# Side-chain replacements in a nanobody against an RNA methyltransferase

The target was ribosomal RNA small subunit methyltransferase F from Lachnospiraceae, possibly just one domain of it.

Target sequence: MPSVDGSVRKLYQEFEKEALRCELPGILVLFGEQLYLLPEAFSLKGLKVLRPGLHLGTIKKNRFEPAHALALALMPHEAVRCCSLDVQEAGDYLKGAVFERKGEKGWQLMLADGYSIGWGKLAGGMVKNHYPKGLRKSI

Starting nanobody (VHH): QVQLVESGGGLVQVGGSLRLSCVVSGSVSGKDPIGWYRQAPGKRREMVADIINADRIIYAGSVKGRFTISRDNAKKTSYLQMNNVKPEDTGVYYCRLIQPNDYWGQGTQVTVSS

The two are predicted to dock like this:
Amino acid sequence: MPSVDGSVRKLYQEFEKEALRCELPGILVLFGEQLYLLPEAFSLKGLKVLRPGLHLGTIKKNRFEPAHALALALMPHEAVRCCSLDVQEAGDYLKGAVFERKGEKGWQLMLADGYSIGWGKLAGGMVKNHYPKGLRKSI
Amino acid sequence: QVQLVESGGGLVQVGGSLRLSCVVSGSVSGKDPIGWYRQAPGKRREMVADIINADRIIYAGSVKGRFTISRDNAKKTSYLQMNNVKPEDTGVYYCRLIQPNDYWGQGTQVTVSS
Repeated sequence: MPSVDGSVRKLYQEFEKEALRCELPGILVLFGEQLYLLPEAFSLKGLKVLRPGLHLGTIKKNRFEPAHALALALMPHEAVRCCSLDVQEAGDYLKGAVFERKGEKGWQLMLADGYSIGWGKLAGGMVKNHYPKGLRKSI
Repeated sequence: QVQLVESGGGLVQVGGSLRLSCVVSGSVSGKDPIGWYRQAPGKRREMVADIINADRIIYAGSVKGRFTISRDNAKKTSYLQMNNVKPEDTGVYYCRLIQPNDYWGQGTQVTVSS
């Protein structure tokens, strides 16, 4: 498996410090530009516990972009910033809508009825939509 | 427009009890996630108790069985009942409301003395 170098680790850790209220336990692994968190494997008298990896996000040139899978794995208390959507807004979000918001800049965990449904990024009074295009709901 | 004001902090002896209140001013639905967080000096602000929605209340492991979060929508108030307090419960306690974005109170100090 490719090892994670210090620059990749630093980009993720800056995101974690700025956007999460917890440190996620595990081993960082990079596949191409995609960063994953694998559970630590351990052996106790031949016993192994294996858990599936969590897709954390994508390493861009000089930044980290969090993955949709990470948003779905987080509880509201694990995110520094959350943005609640009512029923109409949640429907619009799933279609790619952008929202005006007065909140704190940065990554927002988007919530519908208290459940995380994806990411948004607040800048300049607007929450940019980071819901994956390939997950549009069917008719 | 939304403001949160915590009260009820102070000095409490180990093993004692204290009740914190968070009064929300402004228009709120009573369905928005509301919770209590705390911060000890030099540490990150951590969740203590969260009402995520009507069916989901979460407690930090360190306070489960000792603390109880509740809300009274008629009074626009969330309560944190702190029982059997320990020295490690010392810190500034903050109320958090997500409506539609995060709102925080200014915090109330709780100091547990032996």

Residues are numbered sequentially along each chain, not by an antibody scheme. The site on the target centred on helical P76 and H77 and the strand from R81 to S84. Around these lay strand residues L111 and Y115 and loops carrying R21, M75, R101 and G114. All structures and outcomes were computed, not measured, with each replacement judged by a model's assessment of the predicted interface.

Each trial altered the current lead, the best design up to that point.

## Trial 1: N101->D

N101->D, in CDR3, was predicted to destabilize the complex severely. The binder's asparagine had rested against target R101 and G103, whereas the variant could not be placed reliably. An acid near an arginine looks attractive, but proximity does not guarantee a salt bridge.

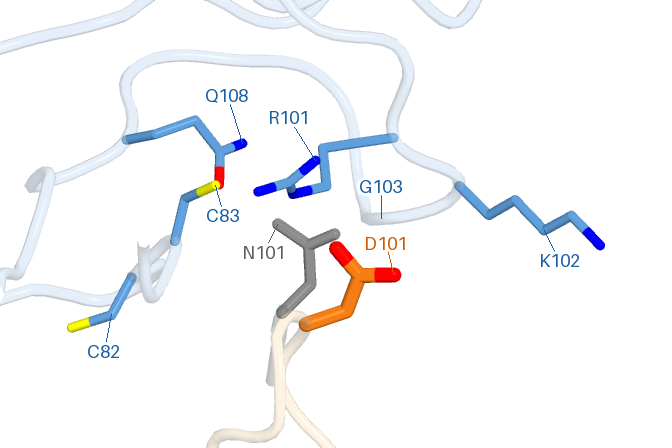
N101->D near target R101, K102 and G103, with the old side chain gray, the new one orange and target residues blue. Throughout, dashed lines are the polar contacts of just the one model drawn; some don't hold up in repeat predictions, and the text doesn't count them.

## Trial 2: I98->Q

With I98->Q in CDR3, the modelled interaction became far weaker. Isoleucine had packed against target C82 and L111, and glutamine left no dependable binding arrangement. Burying a polar amide against these nonpolar side chains was probably costly.

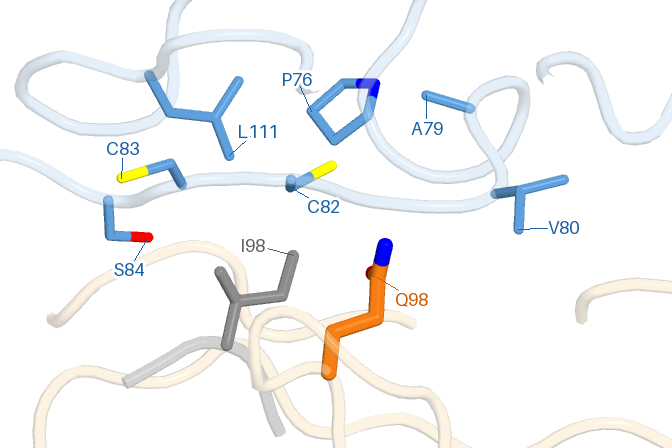
I98->Q beside target C82, S84 and L111.

## Trial 3: R56->M

The CDR2 replacement R56->M made the nanobody much less likely to bind, by the model. Arginine had lain against target M75 and Y115; the variant's position was uncertain. Methionine lacks the flat, charged guanidinium group, which may have suited the tyrosine ring.

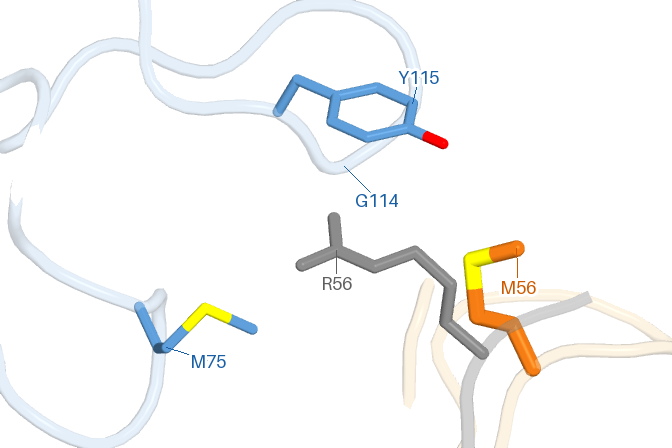
R56->M laid onto the earlier pose, near target M75 and Y115.

## Trial 4: I98->M

I98->M was expected to reduce affinity sharply. No trustworthy fit replaced isoleucine's packing with target C82 and L111. Methionine is also nonpolar, so shape seemed to matter as well: it is longer, more flexible and unbranched.

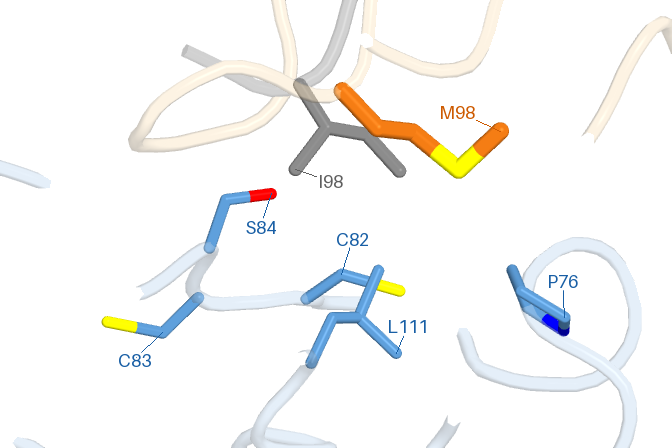
I98->M beside target C82 and L111.

## Trial 5: I98->V

I98->V was predicted to stabilize the complex, and this variant became the current lead. Valine kept the contact with target C82, gave up L111 and gained a backbone hydrogen bond to target S84. It retains isoleucine's beta branch with one carbon fewer, which may have let CDR3 settle against the strand.

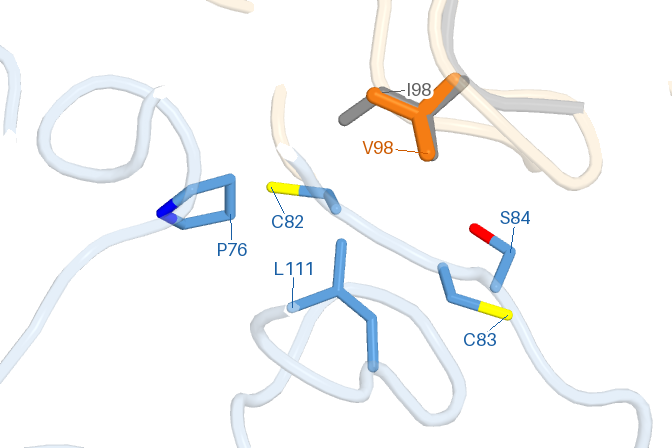
I98->V with target C82, S84 and L111.

## Trial 6: D50->G

Adding D50->G in CDR2 to the V98 lead greatly weakened the modelled interaction. Aspartate had only grazed target P76 and H77, yet the model found no convincing complex with glycine. Such light contacts did not explain the loss.

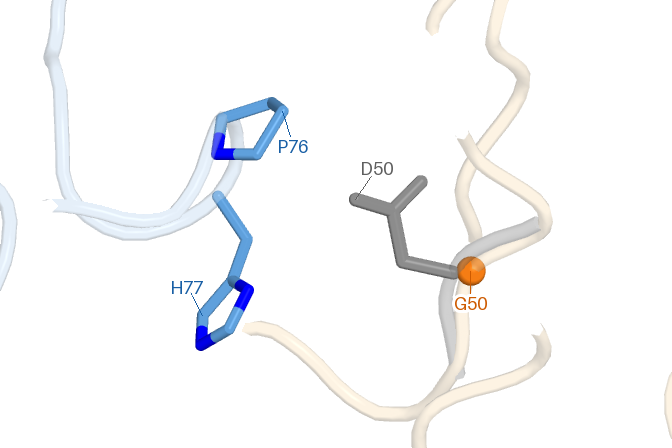
D50->G laid onto the earlier pose, near target P76 and H77.

## Trial 7: P100->W

The CDR3 variant P100->W was predicted to bind more weakly. Proline had touched target R101 and shared a backbone hydrogen bond with target S84. Tryptophan spread across target C83, L85, E89, F99 and R101, with a backbone hydrogen bond to the last.

Binder Q99 took over the backbone pairing with S84, and V98 lost its bond there. Binder N101 gained a hydrogen bond to target R101 but left G103. The added contacts apparently did not repay this rearrangement along the strand.

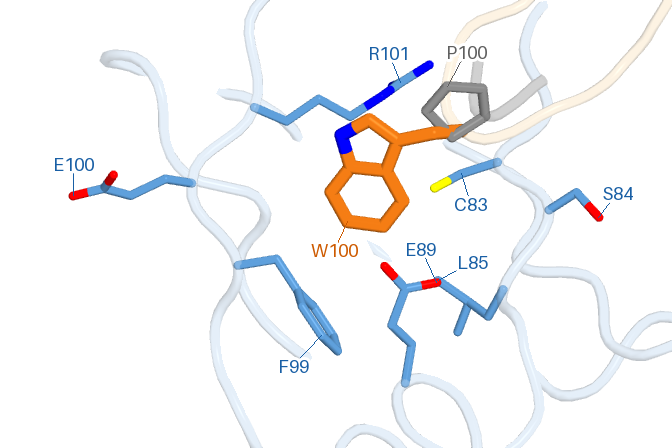
P100->W among target S84, L85, E89, F99 and R101.

## Trial 8: D102->Y

By the model, D102->Y in CDR3 made binding far less likely. Aspartate had sat against target R81 and hydrogen-bonded to the backbone of C82. Tyrosine gave no reliable placement, perhaps because a bulky, neutral ring could not reproduce that compact polar contact.

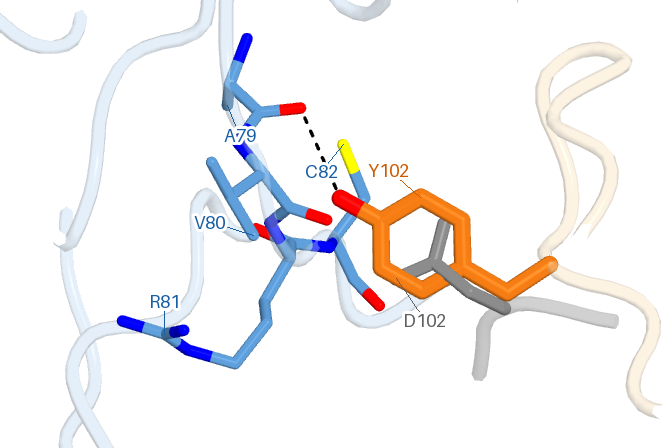
D102->Y near target R81 and C82.

## Trial 9: D102->S

A large drop in affinity was expected from D102->S. The contacts with target R81 and C82 gave way to an uncertain arrangement. Serine is small and polar, so bulk alone could not be the problem here; aspartate's reach or charge probably mattered.

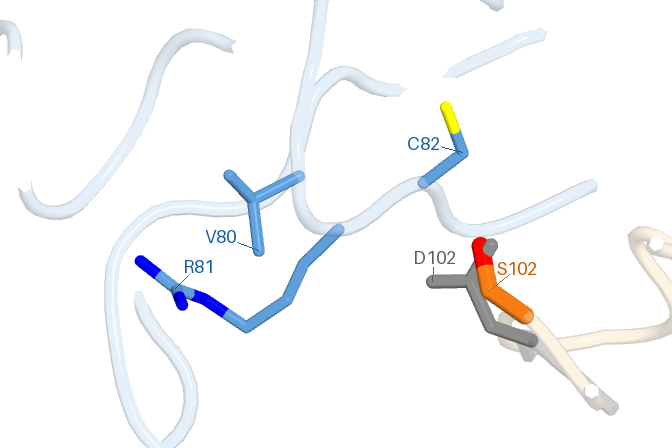
D102->S near target V80, R81 and C82.

## Trial 10: R56->W

R56->W was predicted to destabilize the complex greatly. Arginine's contacts with target M75 and Y115 had no credible counterpart in the variant. Neither a ring nor methionine's flexible chain had substituted, suggesting a need for arginine's charge or shape.

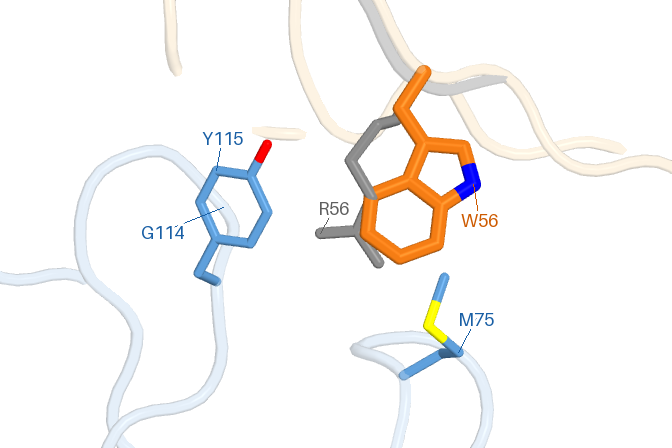
R56->W laid onto the earlier pose, beside target M75 and Y115.

## Trial 11: D50->L

The modelled interaction became much weaker with D50->L. The variant had no well-defined docking, and aspartate's marginal contact with target P76 and H77 again explained little. Since glycine also fared badly, D50 may have helped organize the nanobody's own binding face.

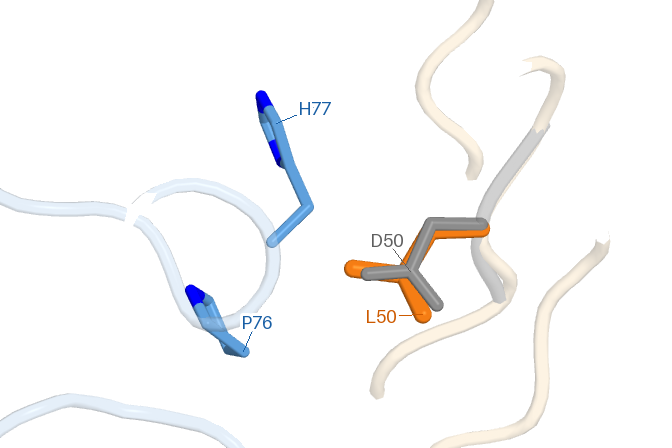
D50->L laid onto the earlier pose, beside target P76 and H77.

## Trial 12: D102->F

With D102->F, the nanobody was predicted to bind far more weakly. It adopted a different pose, with phenylalanine against target L54 and A73 instead of R81 and C82. Together with tyrosine and serine, this suggested that aspartate helped fix the original orientation.

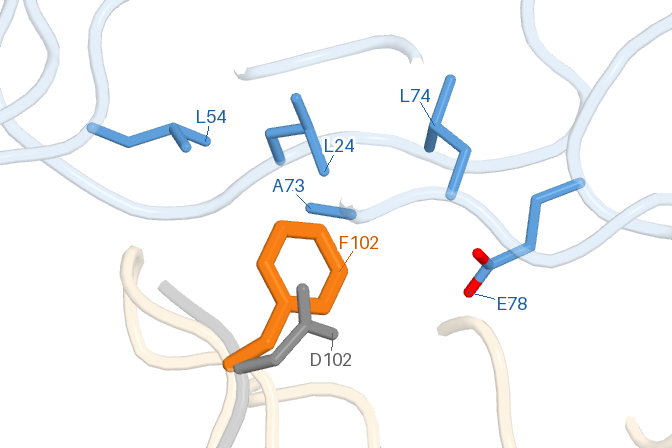
D102->F with the old binder laid onto the new pose, near target L54 and A73.

## Trial 13: P100->L

P100->L was expected to reduce affinity. Leucine still touched target R101, but the backbone pairing with target S84 passed to binder Q99. Binder N101 left target G103 and hydrogen-bonded to the backbone of K102. Tryptophan had caused a similar shift, so proline's rigid ring probably kept CDR3 aligned with the strand.

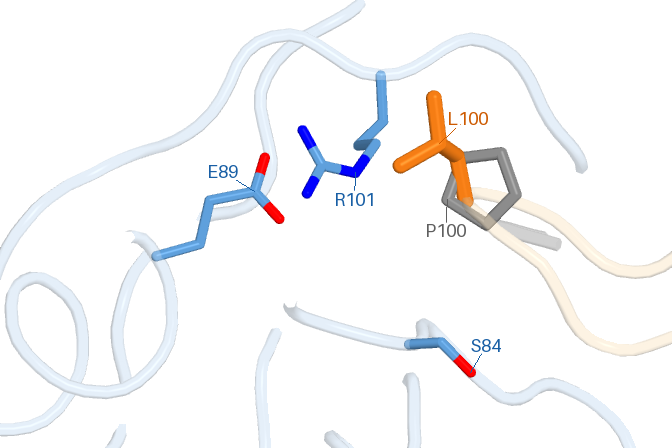
P100->L near target S84, E89 and R101.

## Trial 14: P33->Q

In CDR1, P33->Q left the nanobody much less likely to bind, according to the model. Proline had only brushed target S84, L111 and G114, but the variant could not be docked with confidence. The contacts offered little explanation, although proline may have maintained the loop's shape.

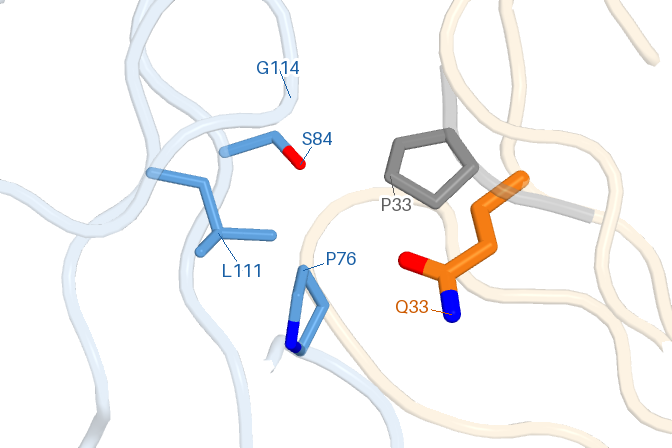
P33->Q near target S84, L111 and G114.

## Trial 15: I52->R

Strong destabilization of the complex was predicted for I52->R in CDR2. Isoleucine had nestled against target P76 and G114, while arginine yielded no settled placement. A long, charged side chain probably suited this compact, largely nonpolar contact poorly.

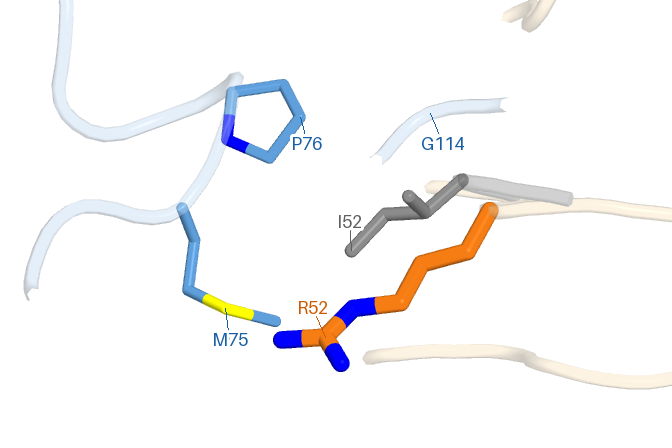
I52->R laid onto the earlier pose, near target M75, P76 and G114.

## Trial 16: R96->L

R96->L in CDR3 made the modelled interaction far weaker. Arginine had hydrogen-bonded to the target backbone at P76, A79 and V80, despite lying near the positive charge of target R21. Leucine's side chain can donate no such bonds, and the variant's pose was unreliable. Those bonds probably outweighed any repulsion.

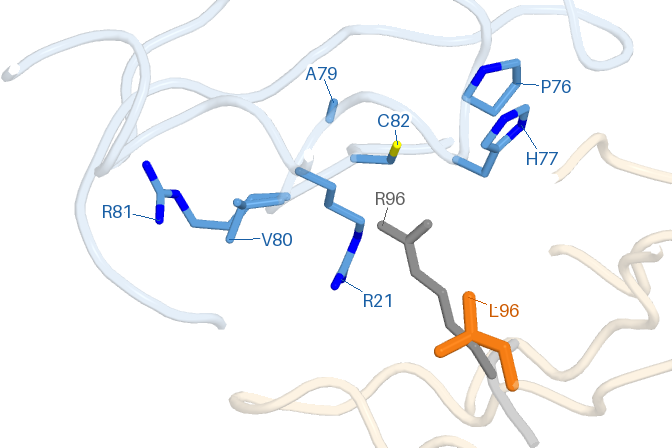
R96->L among target R21, P76, A79 and V80.

## Trial 17: I58->V

The CDR2 variant I58->V was predicted to bind more tightly and became the current lead. In the previous lead, isoleucine had packed against target M75; valine met both M75 and H77. In CDR1, binder D32 gained a hydrogen bond to target S84, and P33 packed against target L111. The shorter side chain may have allowed the whole face to seat better.

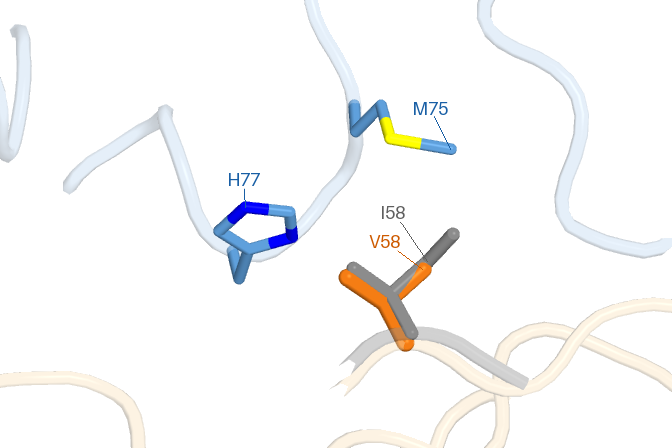
I58->V beside target M75 and H77.

## The resulting design and what the target wants

The best design overall was I58->V/I98->V, predicted to bind far more tightly than the starting nanobody.

Final sequence: QVQLVESGGGLVQVGGSLRLSCVVSGSVSGKDPIGWYRQAPGKRREMVADIINADRIVYAGSVKGRFTISRDNAKKTSYLQMNNVKPEDTGVYYCRLVQPNDYWGQGTQVTVSS

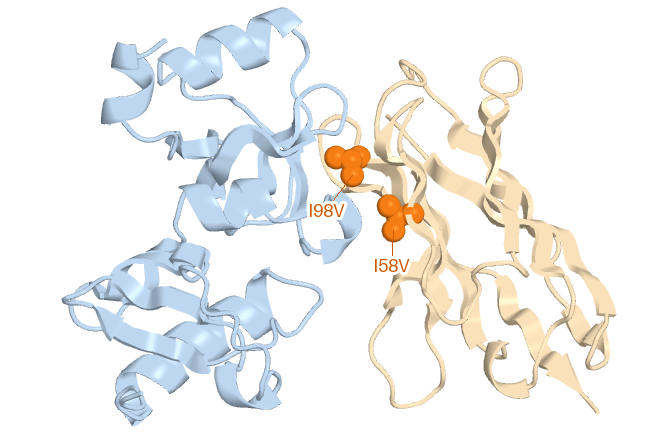
The final complex, with the target pale blue, the binder pale orange and the side chains changed by I58->V/I98->V as orange spheres.

The predictions favored a CDR3 fitted closely to the target's backbone. Binder R96 bonded to target P76, A79 and V80, binder D102 to C82, and binder V98 and P100 to S84. The preferred side chains were a long hydrogen-bond donor at 96, a small branched hydrophobe at 98, proline at 100, a neutral amide at 101 and a short acid at 102.

In CDR2, they favored compact nonpolar residues at 52 and 58 against target M75 to H77, and arginine at 56 against target Y115. Binder P33 and D50 were worth keeping despite their light initial contacts. Framework residues Y37 and M47 also met target H77, and W104 met target R21, but these positions went untested.

The predictions argued against enlarging side chains merely to add contact, putting polar groups on the nonpolar patches, and changing a charge solely because of a nearby charge. Both gains came from trimming isoleucine to valine while keeping the polar anchors.